# A minibinder for a Cellulomonas flavodoxin domain

A phenylalanine on a target loop is the landmark of this site, with a glycine-containing loop and a patch of nonpolar helical residues nearby. The target is a flavodoxin domain-containing protein from Cellulomonas, and the binder is a helical miniprotein of 63 residues. All structures and binding effects described here were predicted by computation, and none was measured.

Target sequence: MPVLVAYATKYGATRGIAEHIAHELTNAGRPAVALPAATVHDLSDYSAVILGSAVFVGKWHRDARHFVRRHGEQLRQRPVWLFSSGPLGDATHDKDGKDLVETSQPLDLAKHVEATGARGTTVFFGALDSARLDGPARLLMRVPAAREVMVEGDFRDWAAIGEWARGIAAELPAEPA

Starting binder: MTLAEELREALDAGDVEAALEFLIEHRDDDDALDDSMVLVHRNGEPDNPNYVELARFLASLPI

Predicted complex (target, then binder):
Amino acid sequence: MPVLVAYATKYGATRGIAEHIAHELTNAGRPAVALPAATVHDLSDYSAVILGSAVFVGKWHRDARHFVRRHGEQLRQRPVWLFSSGPLGDATHDKDGKDLVETSQPLDLAKHVEATGARGTTVFFGALDSARLDGPARLLMRVPAAREVMVEGDFRDWAAIGEWARGIAAELPAEPA
Amino acid sequence: MTLAEELREALDAGDVEAALEFLIEHRDDDDALDDSMVLVHRNGEPDNPNYVELARFLASLPI
């Protein structure tokens, strides 16, 4: 049974992370597929689940939160890992000296860990392509204070993402014959 | 009263904390968040500290 890498994103960066994780798991001998969380209605065919979401306004995307609520019991019956995608730019700390990785976790991460029985969590830097923003978000980017946070570019650390995925592959139980 | 009207009232009163609480309470309401982004753009002068903080908050919660 393959590993599911379910993802939820508004602007696309988390999809690329999920696809890379699935690729790295498959190369490590753990067949995996990346799917939008909203399209997954049954977990019976998956041996493990990795759930990842962009973080906006302190929360995971609605589709990821719905995925946790819908599948909570099935998630607790198999190995689960969680990741978030959020921080942008080359800095590791914000203007107040706070660690961007720590402050980029969703406010309710502990609730998600409890609901899923997750074995590990992580945060990855994201990407922002202004051409993918909807109208209101484009207007927000015109405000100088918002531009300090909404940094355009691709800040994903593919080596770190791959290393995390390979660590998961090593932790997965052997498939029964 | 709309979220944008509540935010404007709070910000006009200088109550940034109340405005931030409203955003947190309505974070799952895409229409309310969109209206807030438009409000901040229309009123977000660089020198208006109430709207500067709200703009940064709207942009920074994914952090």

Each round made substitutions in the current lead, the best binder up to that point, and was judged against it.

## The binder's helices and flanking loops

Round 1 tried V38D+P46M+R56I+I63M. Binder Arg56 had formed a salt bridge with target Glu148, while the other positions made little or no contact. By the model, the variant was far less likely to bind. It had no reliable placement on the target, possibly in part because the salt bridge was gone.

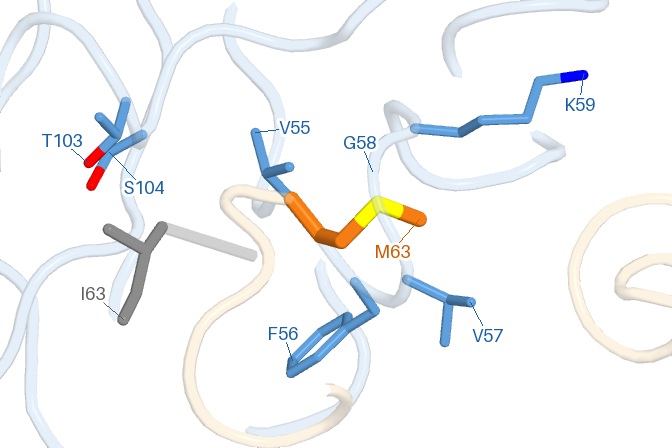
I63M overlaid on the earlier pose near target Phe56 and Val57, with the old side chain gray, the new one orange and target residues blue. In every panel, a dashed line is a polar contact in that particular model; the text counts only contacts that most of the models share.

Round 2 made R27M+I63T. Binder Arg27 had rested against the similarly charged target Lys59, and binder Ile63 had no steady partner. The pair was predicted to be harmful. No dependable pose emerged to explain why.

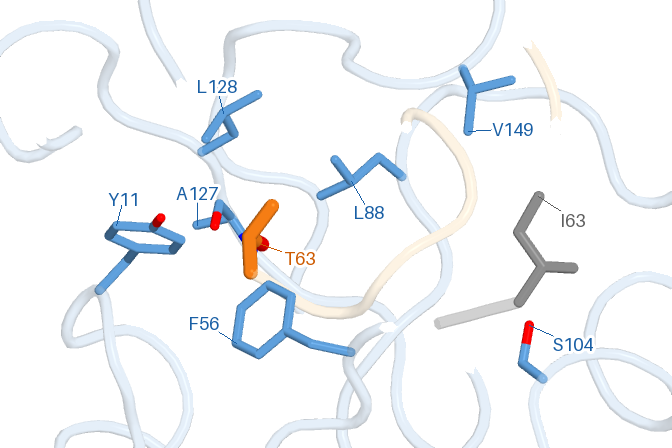
I63T overlaid on the earlier pose near target Tyr11, Phe56 and Leu88.

Round 3 introduced D34A+H41E. Binder Asp34 had touched target Pro136 near the target's acidic Asp134, and binder His41 had met target Leu139 and Arg142. Predicted to be helpful, the pair entered the current lead. Binder Glu41 formed a salt bridge with target Arg142, and the binder's tail reached target Lys10 and Thr14. Removing a repulsion and adding an attraction may both have contributed.

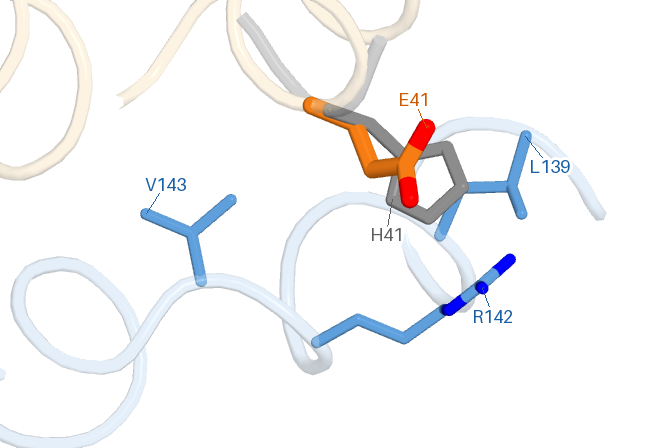
H41E with target Leu139, Arg142 and Val143.

Round 4 combined R27K+E41K+R56L+F57L. Binder Glu41 and Arg56 had held salt bridges, while binder Arg27 and Phe57 lay against target Val57. The set was predicted to be very harmful, and the pose became uncertain. Losing the charge pairings with target Arg142 and Glu148 was a plausible cause.

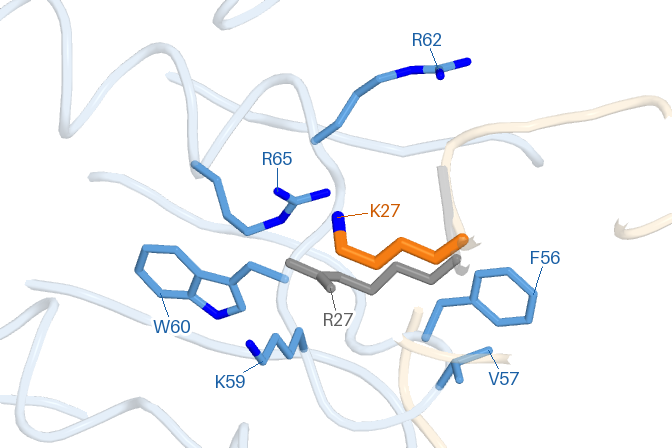
R27K overlaid on the earlier pose near target Val57, Lys59 and Arg65.

## The tail and the nonpolar patch

Round 5 tested E25D+R27M+S60Q+I63T. Binder Glu25 had no steady contact, and binder Arg27 sat near the target's positive Lys59 and Arg65. Binder Ser60 hydrogen-bonded to the backbone of target Val57, and the backbone of binder Ile63 bonded to the target's Thr9–Thr14 stretch. The variant was more likely to bind, by the model, and became the current lead.

Binder Met27 kept its neighbours without the charge repulsion, which may have helped, and binder Thr63 kept most of the backbone bonds. R27M+I63T had been unfavorable in round 2, so its effect apparently depended on the surrounding sequence.

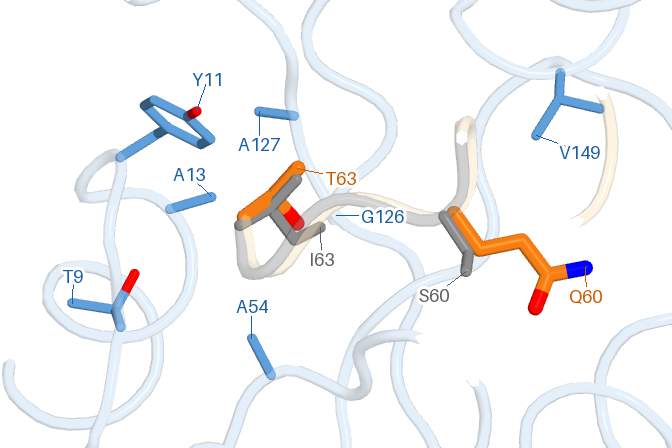
I63T and S60Q with target Thr9, Tyr11, Ala13 and Val149.

Round 6 brought M37V+V52D. Binder Met37, in the third helix, had touched target Pro136 and Leu140, and binder Val52, in the fourth, had touched target Ala145. The pair was predicted to be helpful and was carried forward. Binder Val37 settled against target Leu139 and Leu140, while binder Asp52 kept the same partner. A compact side chain may have suited the leucines better, though neither substitution was tested alone.

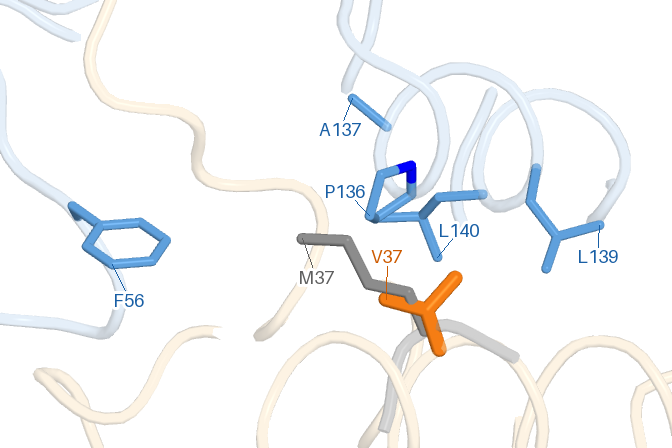
M37V with target Pro136, Leu139 and Leu140.

Round 7 applied I24E+D25E+V37M+T63L. On the binder, Ile24 had touched target Lys59, Asp25 had no steady partner, Val37 met the leucines and Thr63 anchored the tail. The model made this variant less likely to bind. Binder Leu63 reached target Leu88 but lost the backbone bond to target Thr14, and binder Met37 gave up target Leu139. The new nonpolar contacts perhaps failed to repay those losses.

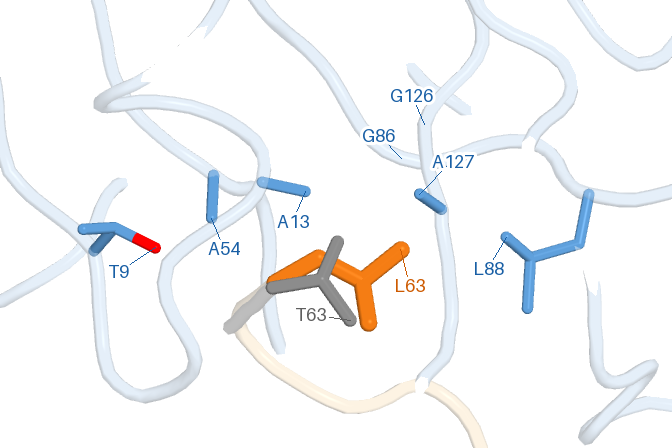
T63L with target Thr9, Ala13 and Leu88.

Round 8 tried A34Q+F57Y+Q60T+L61F. Binder Ala34 had touched target Pro136, binder Phe57 and Gln60 lay by target Val57, and binder Leu61 met target Tyr11, Ala137 and Met150. The combination was predicted to be harmful. Binder Phe61 found new nonpolar neighbours, but the tail lost backbone bonds to target Lys10 and Thr14, suggesting that the ring displaced it.

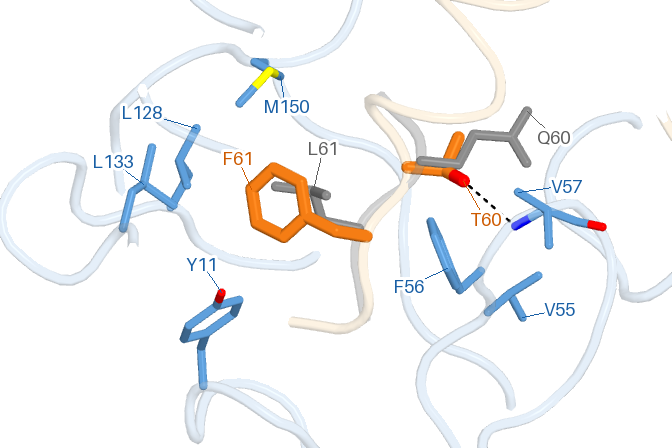
L61F and Q60T with target Tyr11, Phe56, Val57 and Met150.

## The central phenylalanine and the charged rim

Round 9 made L33I+V38D+R56K+F57L. Binder Ile33 replaced a leucine that had touched target Phe56, and binder Val38 had grazed target Leu139. Binder Arg56 and Phe57 had engaged target Glu148 and Val57, respectively. Binding was much less likely, by the model, and no pose was reliable. As in round 1, an acid near the nonpolar patch or the loss of arginine could have mattered.

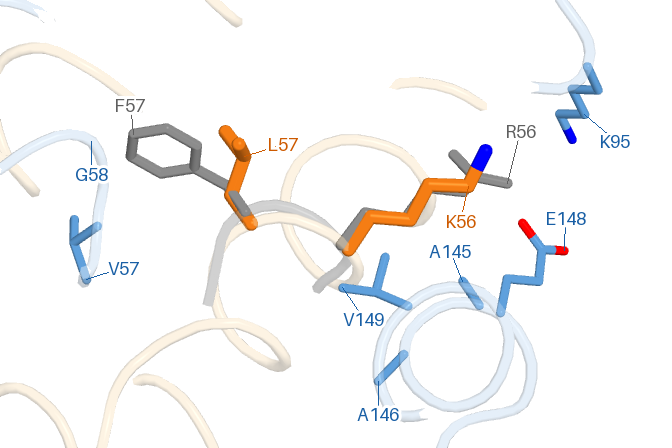
R56K and F57L overlaid on the earlier pose near target Val57, Glu148 and Val149.

Round 10 tested L33I+G44K. Binder Leu33 had leaned on target Phe56, and binder Gly44 sat in a loop without steady contact. The pair was predicted to be strongly harmful. The binder could not be placed with confidence, so contacts offered no explanation.

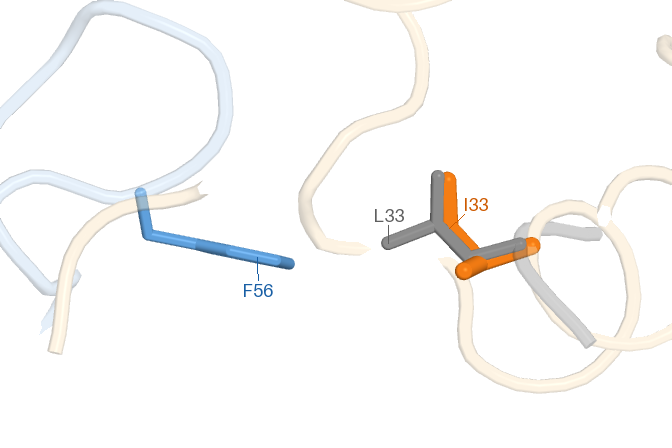
L33I overlaid on the earlier pose beside target Phe56.

Round 11 combined E41L+E45D+A55L+R56E. Binder Glu41 and Arg56 had supplied salt bridges, binder Ala55 had brushed the nonpolar patch, and binder Glu45 had no steady partner. By the model, the variant was far less likely to bind. Its pose was unresolved, but removing the partner of target Arg142 and facing target Glu148 with another acid were likely liabilities.

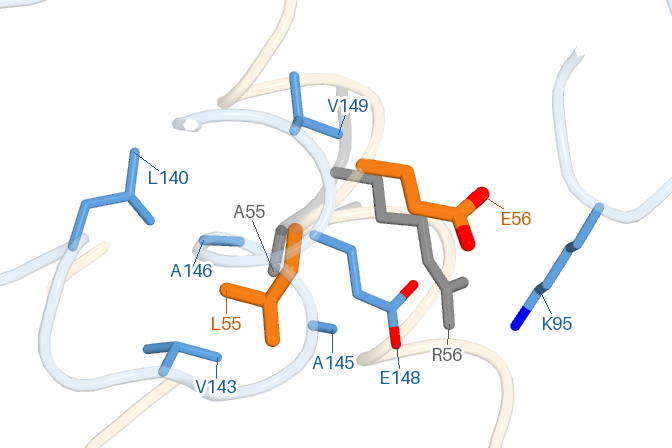
R56E and A55L overlaid on the earlier pose near target Ala145, Ala146 and Glu148.

## The tail and the third helix

Round 12 introduced L61F+T63R. Binder Leu61 had nestled by target Tyr11 and Met150, and binder Thr63 had bonded to the target's Thr9–Thr14 stretch. The pair was predicted to be harmful. Binder Arg63 bonded instead to target Tyr11, Val55 and Gly86, binder Phe61 made only glancing contact, and binder Pro62 left target Lys10 and Phe56. The added bulk seemed to have rearranged the tail.

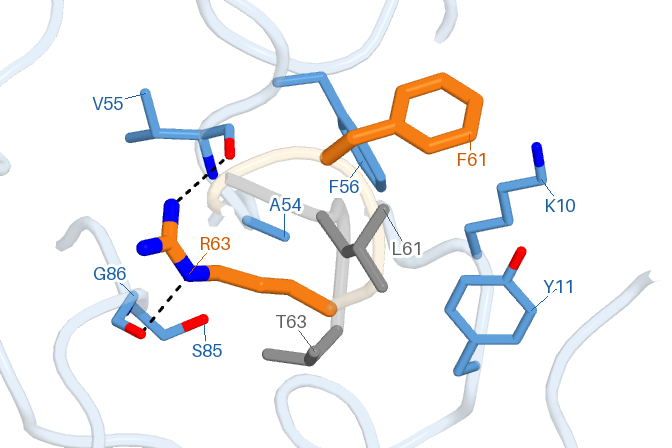
T63R and L61F with target Lys10, Tyr11, Val55 and Gly86.

Round 13 restored starting residues through V37M+E41H+D52V+Q60S. In the current lead, these positions lay by target Leu139, Arg142, Ala145 and Val57, respectively. The reversion was predicted to be very harmful. The salt bridge to target Arg142 disappeared and binder Leu61 lost target Tyr11 and Ala137, both plausible contributors.

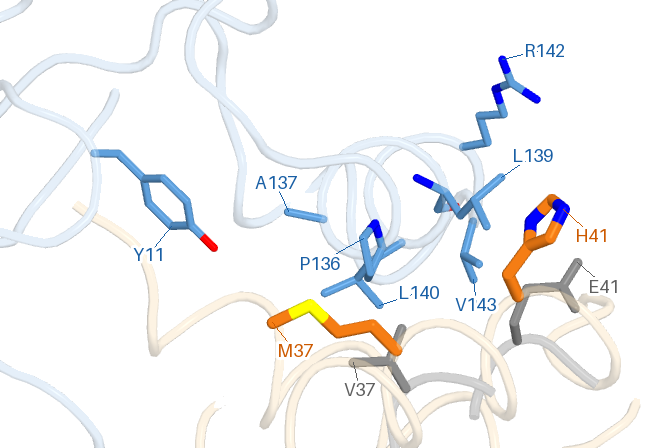
V37M and E41H with target Pro136, Leu139, Leu140 and Arg142.

Round 14 applied F22L+L33I+G44K+L61I. Binder Phe22 and Gly44 had no steady contacts, binder Leu33 touched target Phe56, and binder Leu61 met target Tyr11, Ala137 and Met150. More likely to bind by the model, this variant became the current lead.

Binder Lys44 hydrogen-bonded to the backbone of target Arg142 despite their like charges, and lay along target Val143 and Pro144. Binder Ile61 kept target Tyr11 and Met150, and binder Gln60 gained a backbone bond to target Val57. Since L33I+G44K alone had fared badly, F22L, L61I or both presumably let that pair be accommodated.

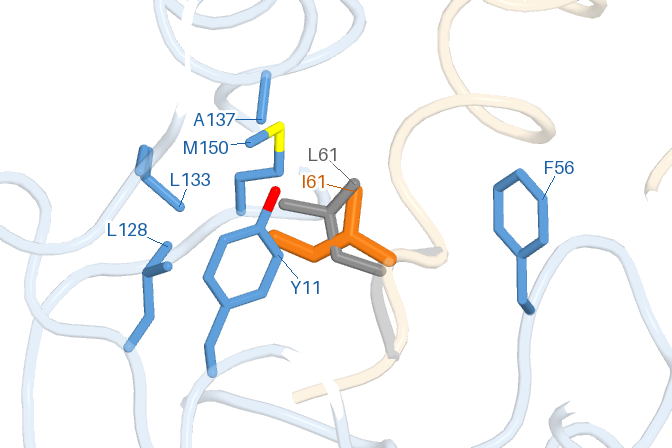
L61I with target Tyr11, Phe56 and Met150.

## The fourth helix and the outer surface

Round 15 tried I24V+V37L+A55I+F57W. Binder Ile24 had touched target Lys59, binder Val37 and Ala55 faced the nonpolar patch, and binder Phe57 met target Val57. The variant was much less likely to bind, by the model. The pose shifted: binder Trp57 reached target Leu107, binder Leu37 lost steady contact, and binder Asp30 traded target Arg62 for target Lys10. The larger side chains may have pushed the binder out of position.

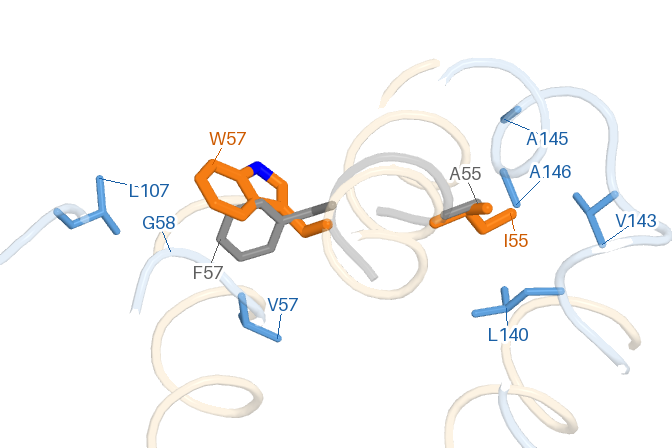
A55I and F57W with target Val57, Leu107, Ala145 and Ala146.

Round 16 made A4S+D12E in the binder's first helix, where neither residue had a steady target contact. The pair was predicted to be harmless, with about no change, and the current lead was retained. The new residues also lacked steady contacts, which probably explained the indifference.

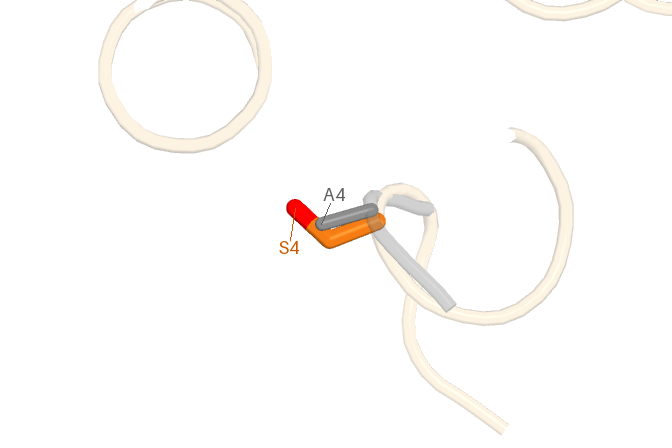
A4S, with no target residue close enough to be drawn.

## The whole interface

The best design came from round 14 and carried the substitutions of rounds 3, 5, 6 and 14. By the model, it was far more likely to bind than the start, with a confidently predicted interface.

Final binder: MTLAEELREALDAGDVEAALELLIDHMDDDDAIADSVVLVERNKEPDNPNYDELARFLAQIPT

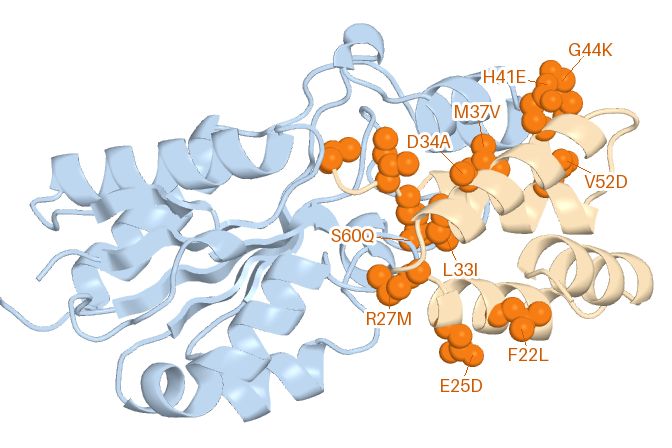
The final complex, with the target pale blue, the binder pale orange and side chains that differ from the start as orange spheres.

Substitutions always came in groups, so preferences at single positions are inferences. The predictions favored complementary charges, with binder Glu41 facing target Arg142, binder Arg56 facing target Glu148, and binder Asp28 and Asp30 facing target Arg65 and Arg62. Uncharged binder Met27 suited the space by target Lys59.

They also favored compact nonpolar residues at binder positions 34, 37, 55 and 59 toward the target's helical patch, with binder Ile33 and Pro62 on target Phe56 and binder Phe57 on target Val57. The binder's tail did best with aliphatic Ile61 and small Thr63, its backbone hydrogen-bonded along the target's Thr9–Thr14 stretch.

The predictions disfavored combinations that replaced binder Glu41, Arg56 or Phe57, put an acid at binder position 38, or added bulk at binder positions 37, 55, 61 or 63.